Mutating a nanobody against an acyl carrier protein

The target was an acyl carrier protein, or possibly one domain of it, from a family that carries acyl intermediates during biosynthesis. The site considered here combined a strand near the N-terminus with loops and helical residues from farther along the chain.

Target sequence: MSETDVVVSPAEIPDLVCTLVRLVAPQKVDKVTPDLRLIGDLGFHSLALAELGFTIEDLFKLEAMTPEVAMSLERVEDIVRLIGGHVEDGSISLPDTFEVNSICARYGASWPAQG

Starting nanobody (VHH): QVQLQESGGGLVQPGGSLRLSCAASGSVSSILSMGWYRQAPGKQREQVATIFRRGRTDYADSVKGRFTISRDNAKNTVYLQMNSLKPEDTAVYYCNAKARAGGDEPLRSWGQGTQVTVSS

In silico complex, binder last:
Amino acid sequence: MSETDVVVSPAEIPDLVCTLVRLVAPQKVDKVTPDLRLIGDLGFHSLALAELGFTIEDLFKLEAMTPEVAMSLERVEDIVRLIGGHVEDGSISLPDTFEVNSICARYGASWPAQG
Amino acid sequence: QVQLQESGGGLVQPGGSLRLSCAASGSVSSILSMGWYRQAPGKQREQVATIFRRGRTDYADSVKGRFTISRDNAKNTVYLQMNSLKPEDTAVYYCNAKARAGGDEPLRSWGQGTQVTVSS
């Protein structure tokens, strides 16, 4: 057993989601916080929203979101709540750090961020 | 913490079928999900199928309709039924489980892998 096999904890979901949003966002900001709006604050357009949706669905193994669900996700925190709900009801399990970093590597990044 | 024992791999012709099994032992009451990943030479390890605690399943697009994951809770065993096998399914298949390891933080365990080769 190694440190790279550690599974993301529920308390880490907000930081992980903020990191993924920062990596995909058209508007590059120093810090993404859960209260930021995807379109109004981070500049997400249709193509970037699709990329974010695919990334979230792929990493968390979610069923494909309907357009209606996807459009209801106004702020970063809405994504956090969606994921937390699926974890709580047992329909998904959280990724491990290997899975997270396979995704982050597409953007030249890692998680947790090196501090 | 959770030990995984895989079986069922082998050599099969295109169009054939195989059934993989993976039995879990150890701290099995804390399993959150089980599943299968595969790795072909020169490629990254990829998810094939996962079954979650409440029974929902998730599959890679490339195997949907051909592979089926199922679980026998009494035996703590998952199965991967692989039908209509293609040469591109050739890979080492790894069973994995995510389980709590005595603390609150879950850990992922891997099996040793079993070779599946689809060739004439």

All structures and binding effects were computed, and none was measured. Residues are numbered sequentially along each chain, not by an antibody scheme. Each mutant was made from the baseline, meaning the best design up to that point, and compared with it. Mutations always refer to the nanobody.

1. The first mutant combined Leu32Phe in CDR1 with Thr50Tyr in CDR2, and of the two designs, the baseline was the better predicted binder. Both mutations introduced aromatic rings, but neither the starting nanobody nor the mutant could be placed reliably on the target, so no contact explained the difference.

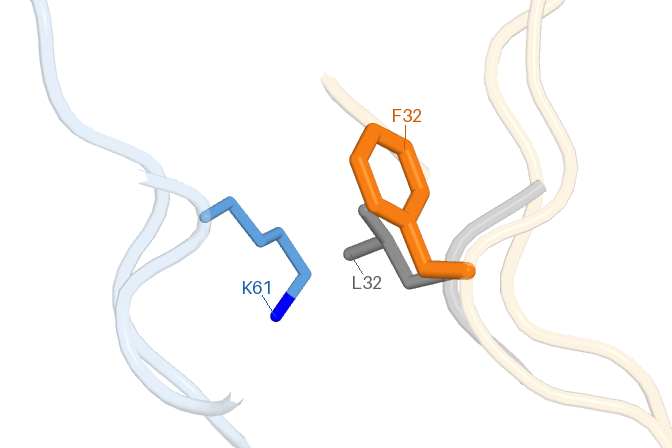
Leu32Phe near target Lys61, with the old binder laid onto the new pose, the old side chain gray, the new one orange and target residues blue. Only one of the repeated predictions is pictured each time, with dashes for its possible hydrogen bonds; a bond that most other predictions lack is treated as absent in the text.

2. With Leu32Arg in CDR1 and Lys98Arg in CDR3, predicted binding deteriorated. One mutation added a positive charge and the other kept one on a larger head group. The binding mode remained uncertain.

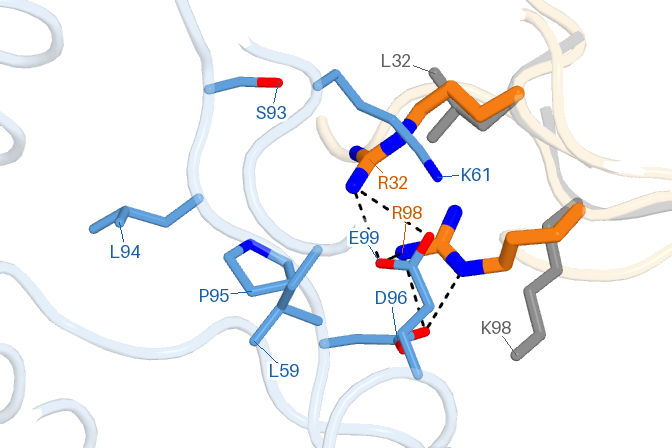
Lys98Arg and Leu32Arg, overlaid on the new pose, with target residues including Lys61, Ser93, Asp96 and Glu99.

3. Leu32Ile in CDR1 with Asp58Ser in CDR2 seemed, in the model, to hurt binding. Moving a branch in one side chain and removing the charge from another left the nanobody without a dependable position on the target.

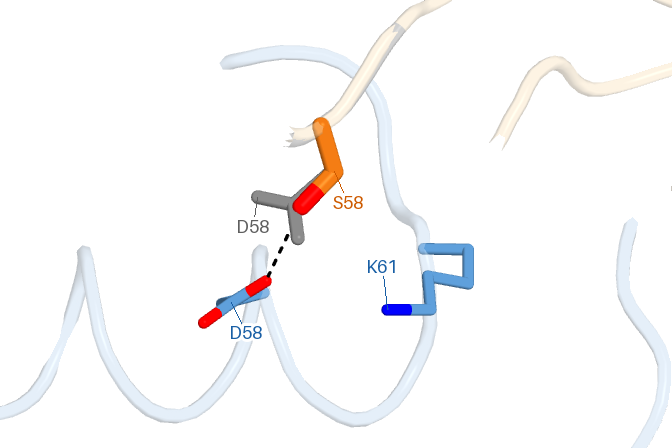
Nanobody Asp58Ser, overlaid on the new pose, with the target's own Asp58 and Lys61.

4. Built into the baseline, Ser30Gly in CDR1 and Pro106Ile in CDR3 loosened predicted binding. Both would generally give a loop more freedom, but with no trustworthy complex, flexibility was only a possible cause.

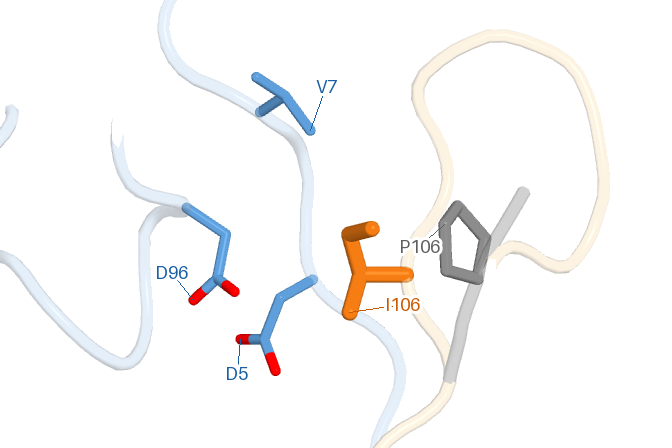
Pro106Ile, overlaid on the new pose, with target Asp5, Val7 and Asp96.

5. The predicted result for Leu32Tyr with Ser33Ala, both in CDR1, was a loss. The pair added a phenol ring and removed the neighbouring hydroxyl. Again there were no reliable contacts to interpret.

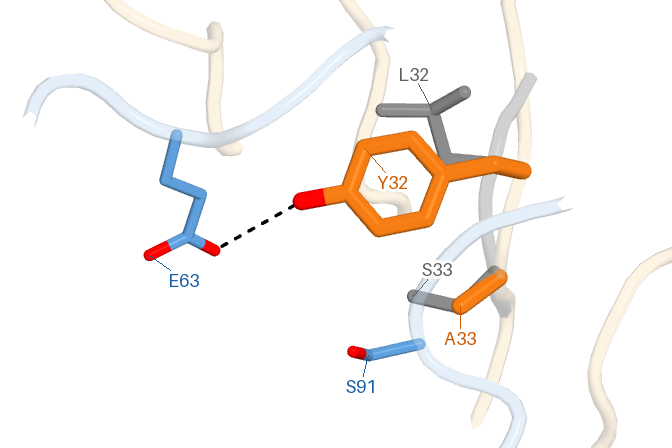
Leu32Tyr and Ser33Ala, overlaid on the new pose, with target Glu63 and Ser91.

6. Phe52Met with Arg54Tyr, both in CDR2, came out worse in the prediction. A ring became a flexible chain and a charged chain became a ring, and the orientation on the target stayed unresolved.

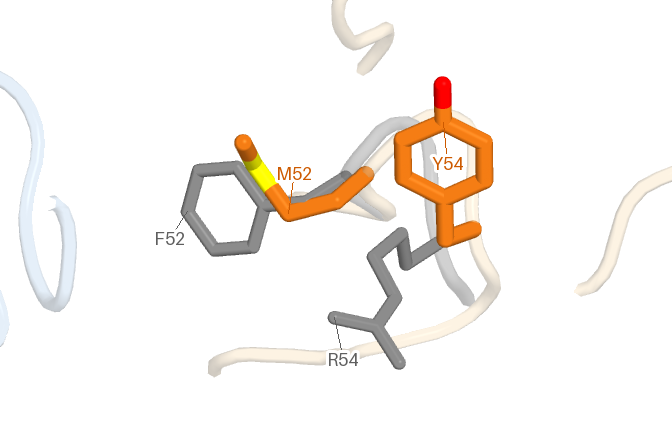
Phe52Met and Arg54Tyr, overlaid on the new pose, with no target residue close enough to draw.

7. Between the baseline and the CDR2 mutant Arg56His, the better predicted binder was the baseline. As a single mutation, this showed a preference for arginine over the shorter, mostly neutral histidine, although neither model was firm enough to say why.

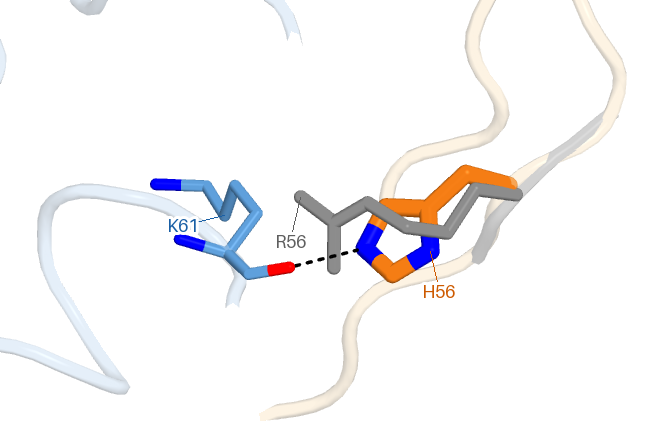
Arg56His, overlaid on the new pose, with target Lys61.

8. For Arg53Thr with Arg56Gln, computed binding deteriorated. CDR2 lost two positive charges, which might matter against an acidic protein, but no credible complex supported that reading.

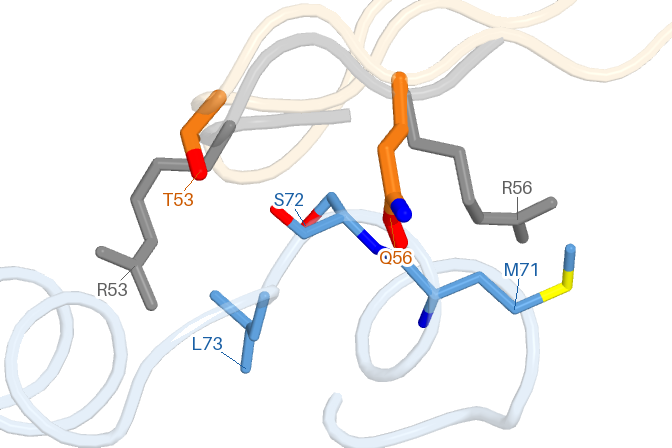
Arg56Gln and Arg53Thr, overlaid on the new pose, with target Met71, Ser72 and Leu73.

9. Phe52Tyr in CDR2 with Lys98Asn in CDR3 appeared to hurt modelled binding. The added hydroxyl and the neutral but polar amide gave no settled interface, and the starting sequence remained the baseline.

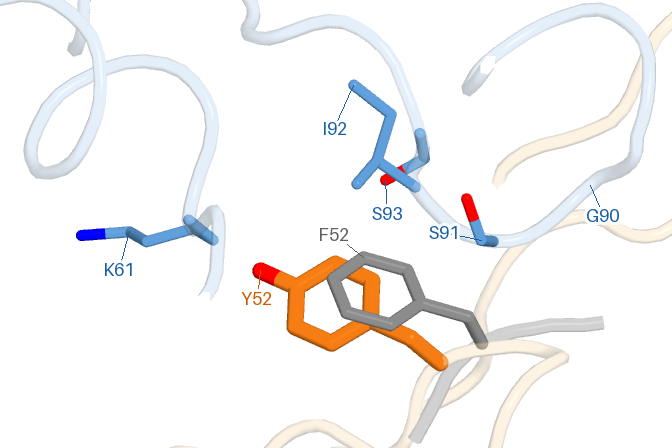
Phe52Tyr with target Lys61 and Gly90 to Ser93.

10. Introduced alone into CDR3, Lys98Val greatly tightened predicted binding. The nanobody now had a well-defined position, with Val98 lying against target Val7 and Ser93. A compact hydrophobic side chain probably suited this spot better than a long charged one. Arginine and asparagine had not helped here, though each had come with a second mutation. This mutant became the baseline.

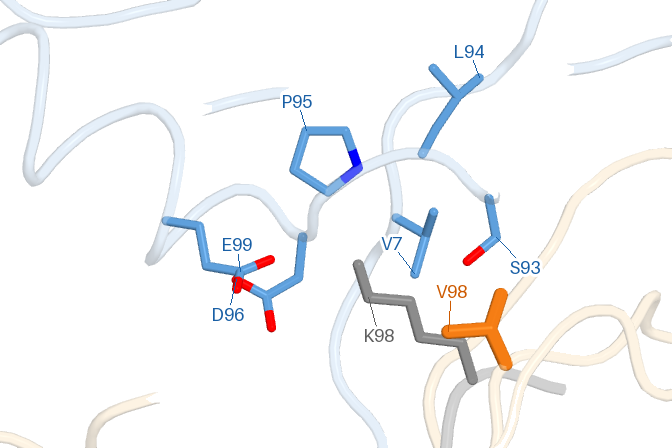
Lys98Val with target Val7, Ser93 to Asp96, and Glu99.

11. The predicted result for Phe52Ile with Arg54Lys in CDR2 was a large loss. In the baseline, Phe52 rested against target Lys61, Ser91, Ile92 and Ser93. Arg54 formed a salt bridge with target Asp89, shared a backbone hydrogen bond with Gly90, and leaned on Gly90 and Ser91. The mutant had no reliable placement. Isoleucine may have been unable to cover the same surface as the flat ring, but the two effects could not be separated.

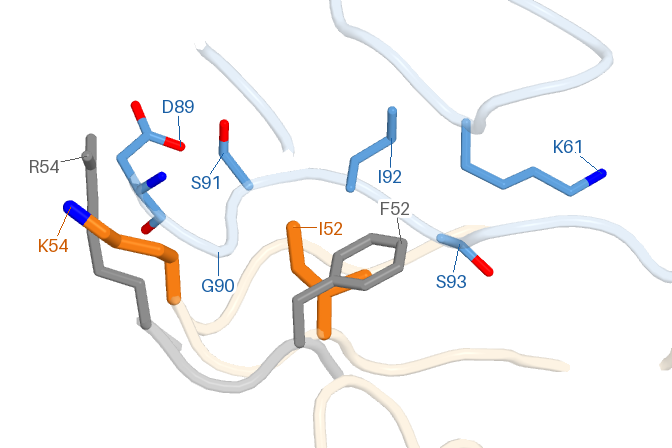
Phe52Ile and Arg54Lys with target Lys61 and Asp89 to Ser93.

12. Arg54His with Arg56Tyr, again in CDR2, came out far worse in the prediction. Arg56 had donated hydrogen bonds to the backbone of target Lys61 and Ser91, and Arg54 had held the target's Asp89 to Ser91 stretch. With rings at both positions, the complex was no longer defined. Tyrosine plausibly could not replace a guanidinium group, which can reach several carbonyls at once, although the histidine may have contributed too.

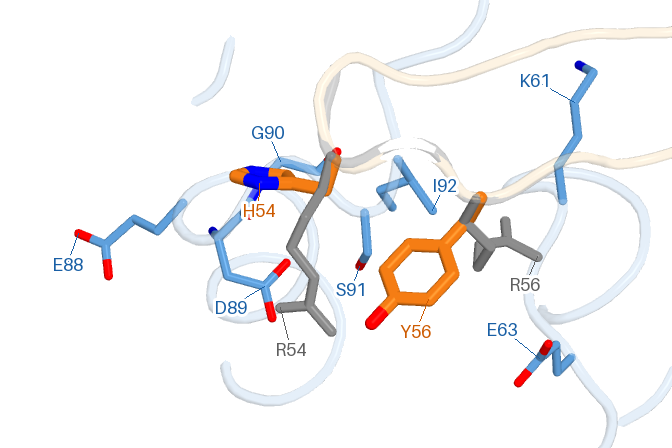
Arg56Tyr and Arg54His, laid onto the earlier pose, with target residues including Lys61, Glu63, Asp89 and Ser91.

13. Of the baseline and the mutant carrying Arg56Ser in CDR2 and Leu107Ile in CDR3, the baseline was by far the better predicted binder. Leu107 had only grazed target Asp5, Val6 and Val7, whereas Arg56 had made its backbone hydrogen bonds. The mutant could not be placed with confidence. The short reach of serine was the likelier cause, but was not tested alone.

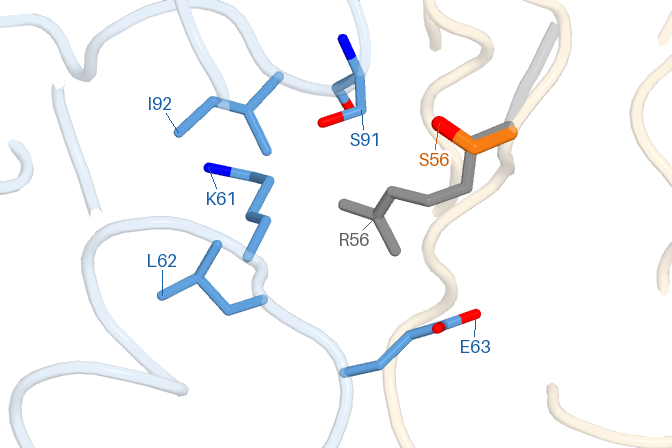
Arg56Ser, laid onto the earlier pose, with target Lys61 to Glu63, Ser91 and Ile92.

14. With Arg53Tyr in CDR2 and Leu107Gln in CDR3, predicted binding deteriorated sharply. Arg53 had hydrogen-bonded to the backbone of target Glu88 and lain against Gly90, and the mutant lost the defined binding mode altogether. The ring may have fitted poorly there, or the polar glutamine may have been unwelcome beside the target's valines.

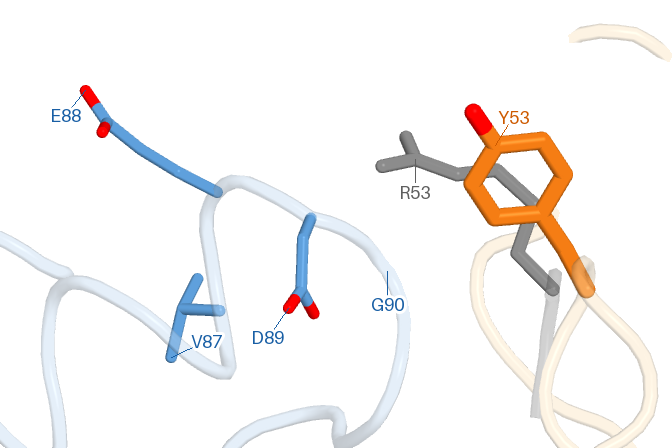
Arg53Tyr, laid onto the earlier pose, with target Val87 to Gly90.

15. Arg53Lys with Asp58Asn, both in CDR2, seemed to help binding in the model. Lys53 gave up the hydrogen bond to target Glu88 and only brushed Gly90, while Asn58 sat against target Lys61 as the aspartate had. Nanobody Gln44 also lost its contact with target Phe98. These contacts did not explain the gain, and neither mutation could take sole credit. Both were carried into the new baseline.

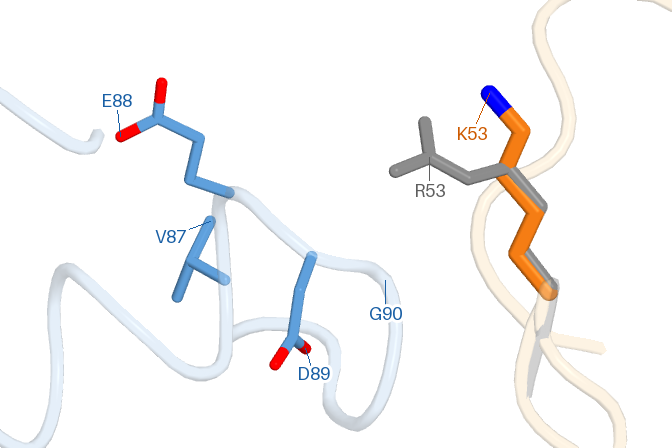
Arg53Lys with target Val87 to Gly90.

16. Added to that baseline, Arg54Gly in CDR2 and Pro106Arg in CDR3 tightened predicted binding. Arg54, by now without its salt bridge, had still lain against target Gly90. Glycine gave up that packing but kept the backbone hydrogen bond. Pro106 had simply rested on target Val7, whereas Arg106 also formed a backbone hydrogen bond with it and reached Pro10. Nanobody Arg56 gained packing against target Ser91, and Leu107 against target Val6. Proline lacks an amide hydrogen, so replacing it may have helped CDR3 pair with the target backbone. That was not the whole story, since isoleucine here had not helped in the earlier background, and Gly54 may have shared the credit. Both mutations were kept.

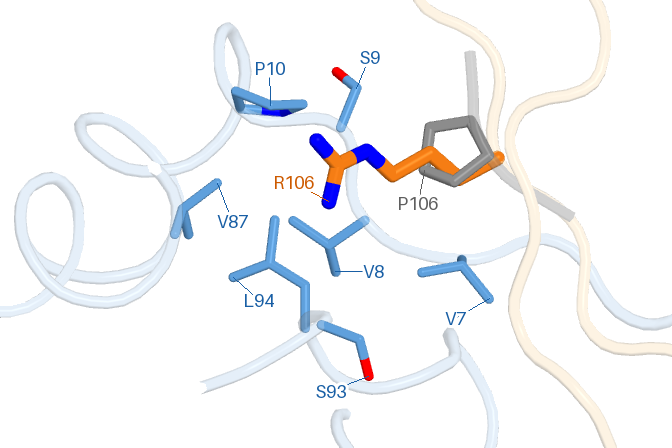
Pro106Arg with target Val7 to Pro10, Val87, Ser93 and Leu94.

17. The predicted result for the CDR2 reversion Asn58Asp was essentially no change. In the current baseline, Asn58 hydrogen-bonded to target Glu63 and to the backbone of Lys61. Aspartate, lacking the amide donor, kept only the packing against Lys61, and nanobody Arg56 lost a salt bridge with target Glu63. These polar contacts apparently added little net benefit, or their loss was offset in a way the contacts did not reveal. Asn58 stayed.

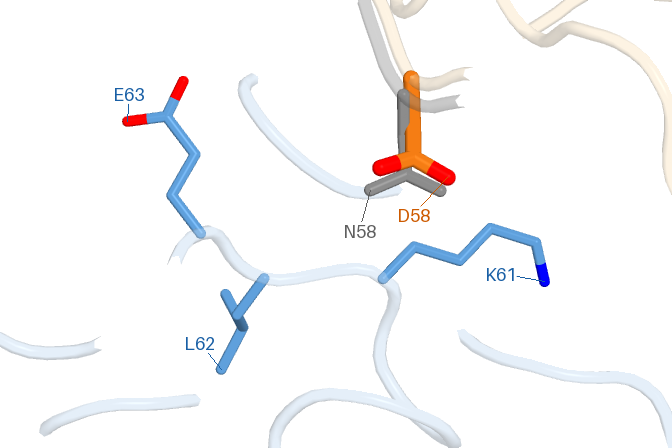
Asn58Asp with target Lys61, Leu62 and Glu63.

The best design overall was mutant 16, carrying Arg53Lys, Arg54Gly, Asp58Asn, Lys98Val and Pro106Arg. It was predicted to bind far better than the starting nanobody, through a confidently modelled interface.

Final nanobody: QVQLQESGGGLVQPGGSLRLSCAASGSVSSILSMGWYRQAPGKQREQVATIFKGGRTNYADSVKGRFTISRDNAKNTVYLQMNSLKPEDTAVYYCNAVARAGGDERLRSWGQGTQVTVSS

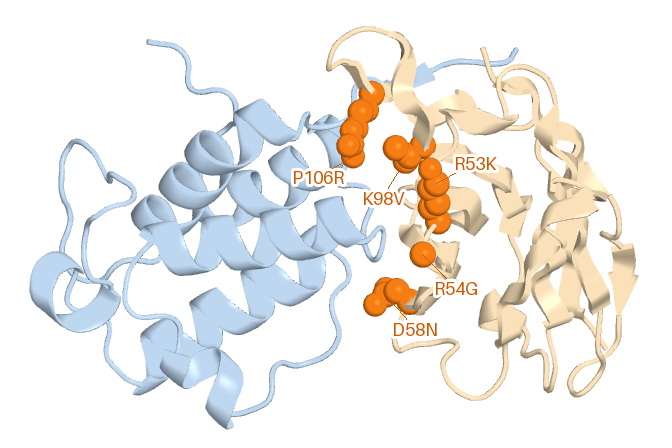
The whole final complex, with the target pale blue, the nanobody pale orange and side chains that differ from the start as orange spheres.

The predictions favored, above all, a compact hydrophobic side chain at nanobody position 98, against target Val7 and Ser93. They also favored backbone pairing along the target's N-terminal segment, with nanobody Arg106 bonded to Val7, Arg108 to Asp5 and Trp110 to Glu3, and Leu107 resting on Val6. Nanobody Arg108 added salt bridges to target Asp96 and Glu99, despite lying near the positive Lys61.

In CDR2, the favored arrangement was the aromatic Phe52 across target Lys61 and Ser91 to Ser93, with Arg56 as a long, charged donor to the Lys61 and Ser91 backbone. Position 54 could do without a side chain while its backbone bonded to target Gly90. Lysine served at position 53, and position 58 accepted asparagine or aspartate. Around this core, nanobody Ser33 hydrogen-bonded to target Ser93, while framework Tyr37 engaged target Lys61 and Glu99 and framework Gln47 lay against Lys61.

The predictions argued against returning lysine to position 98 or replacing Arg56. More tentatively, because these were only changed in pairs, they argued against proline at 106, replacing Phe52 or Leu107, and rings at 53 or 54.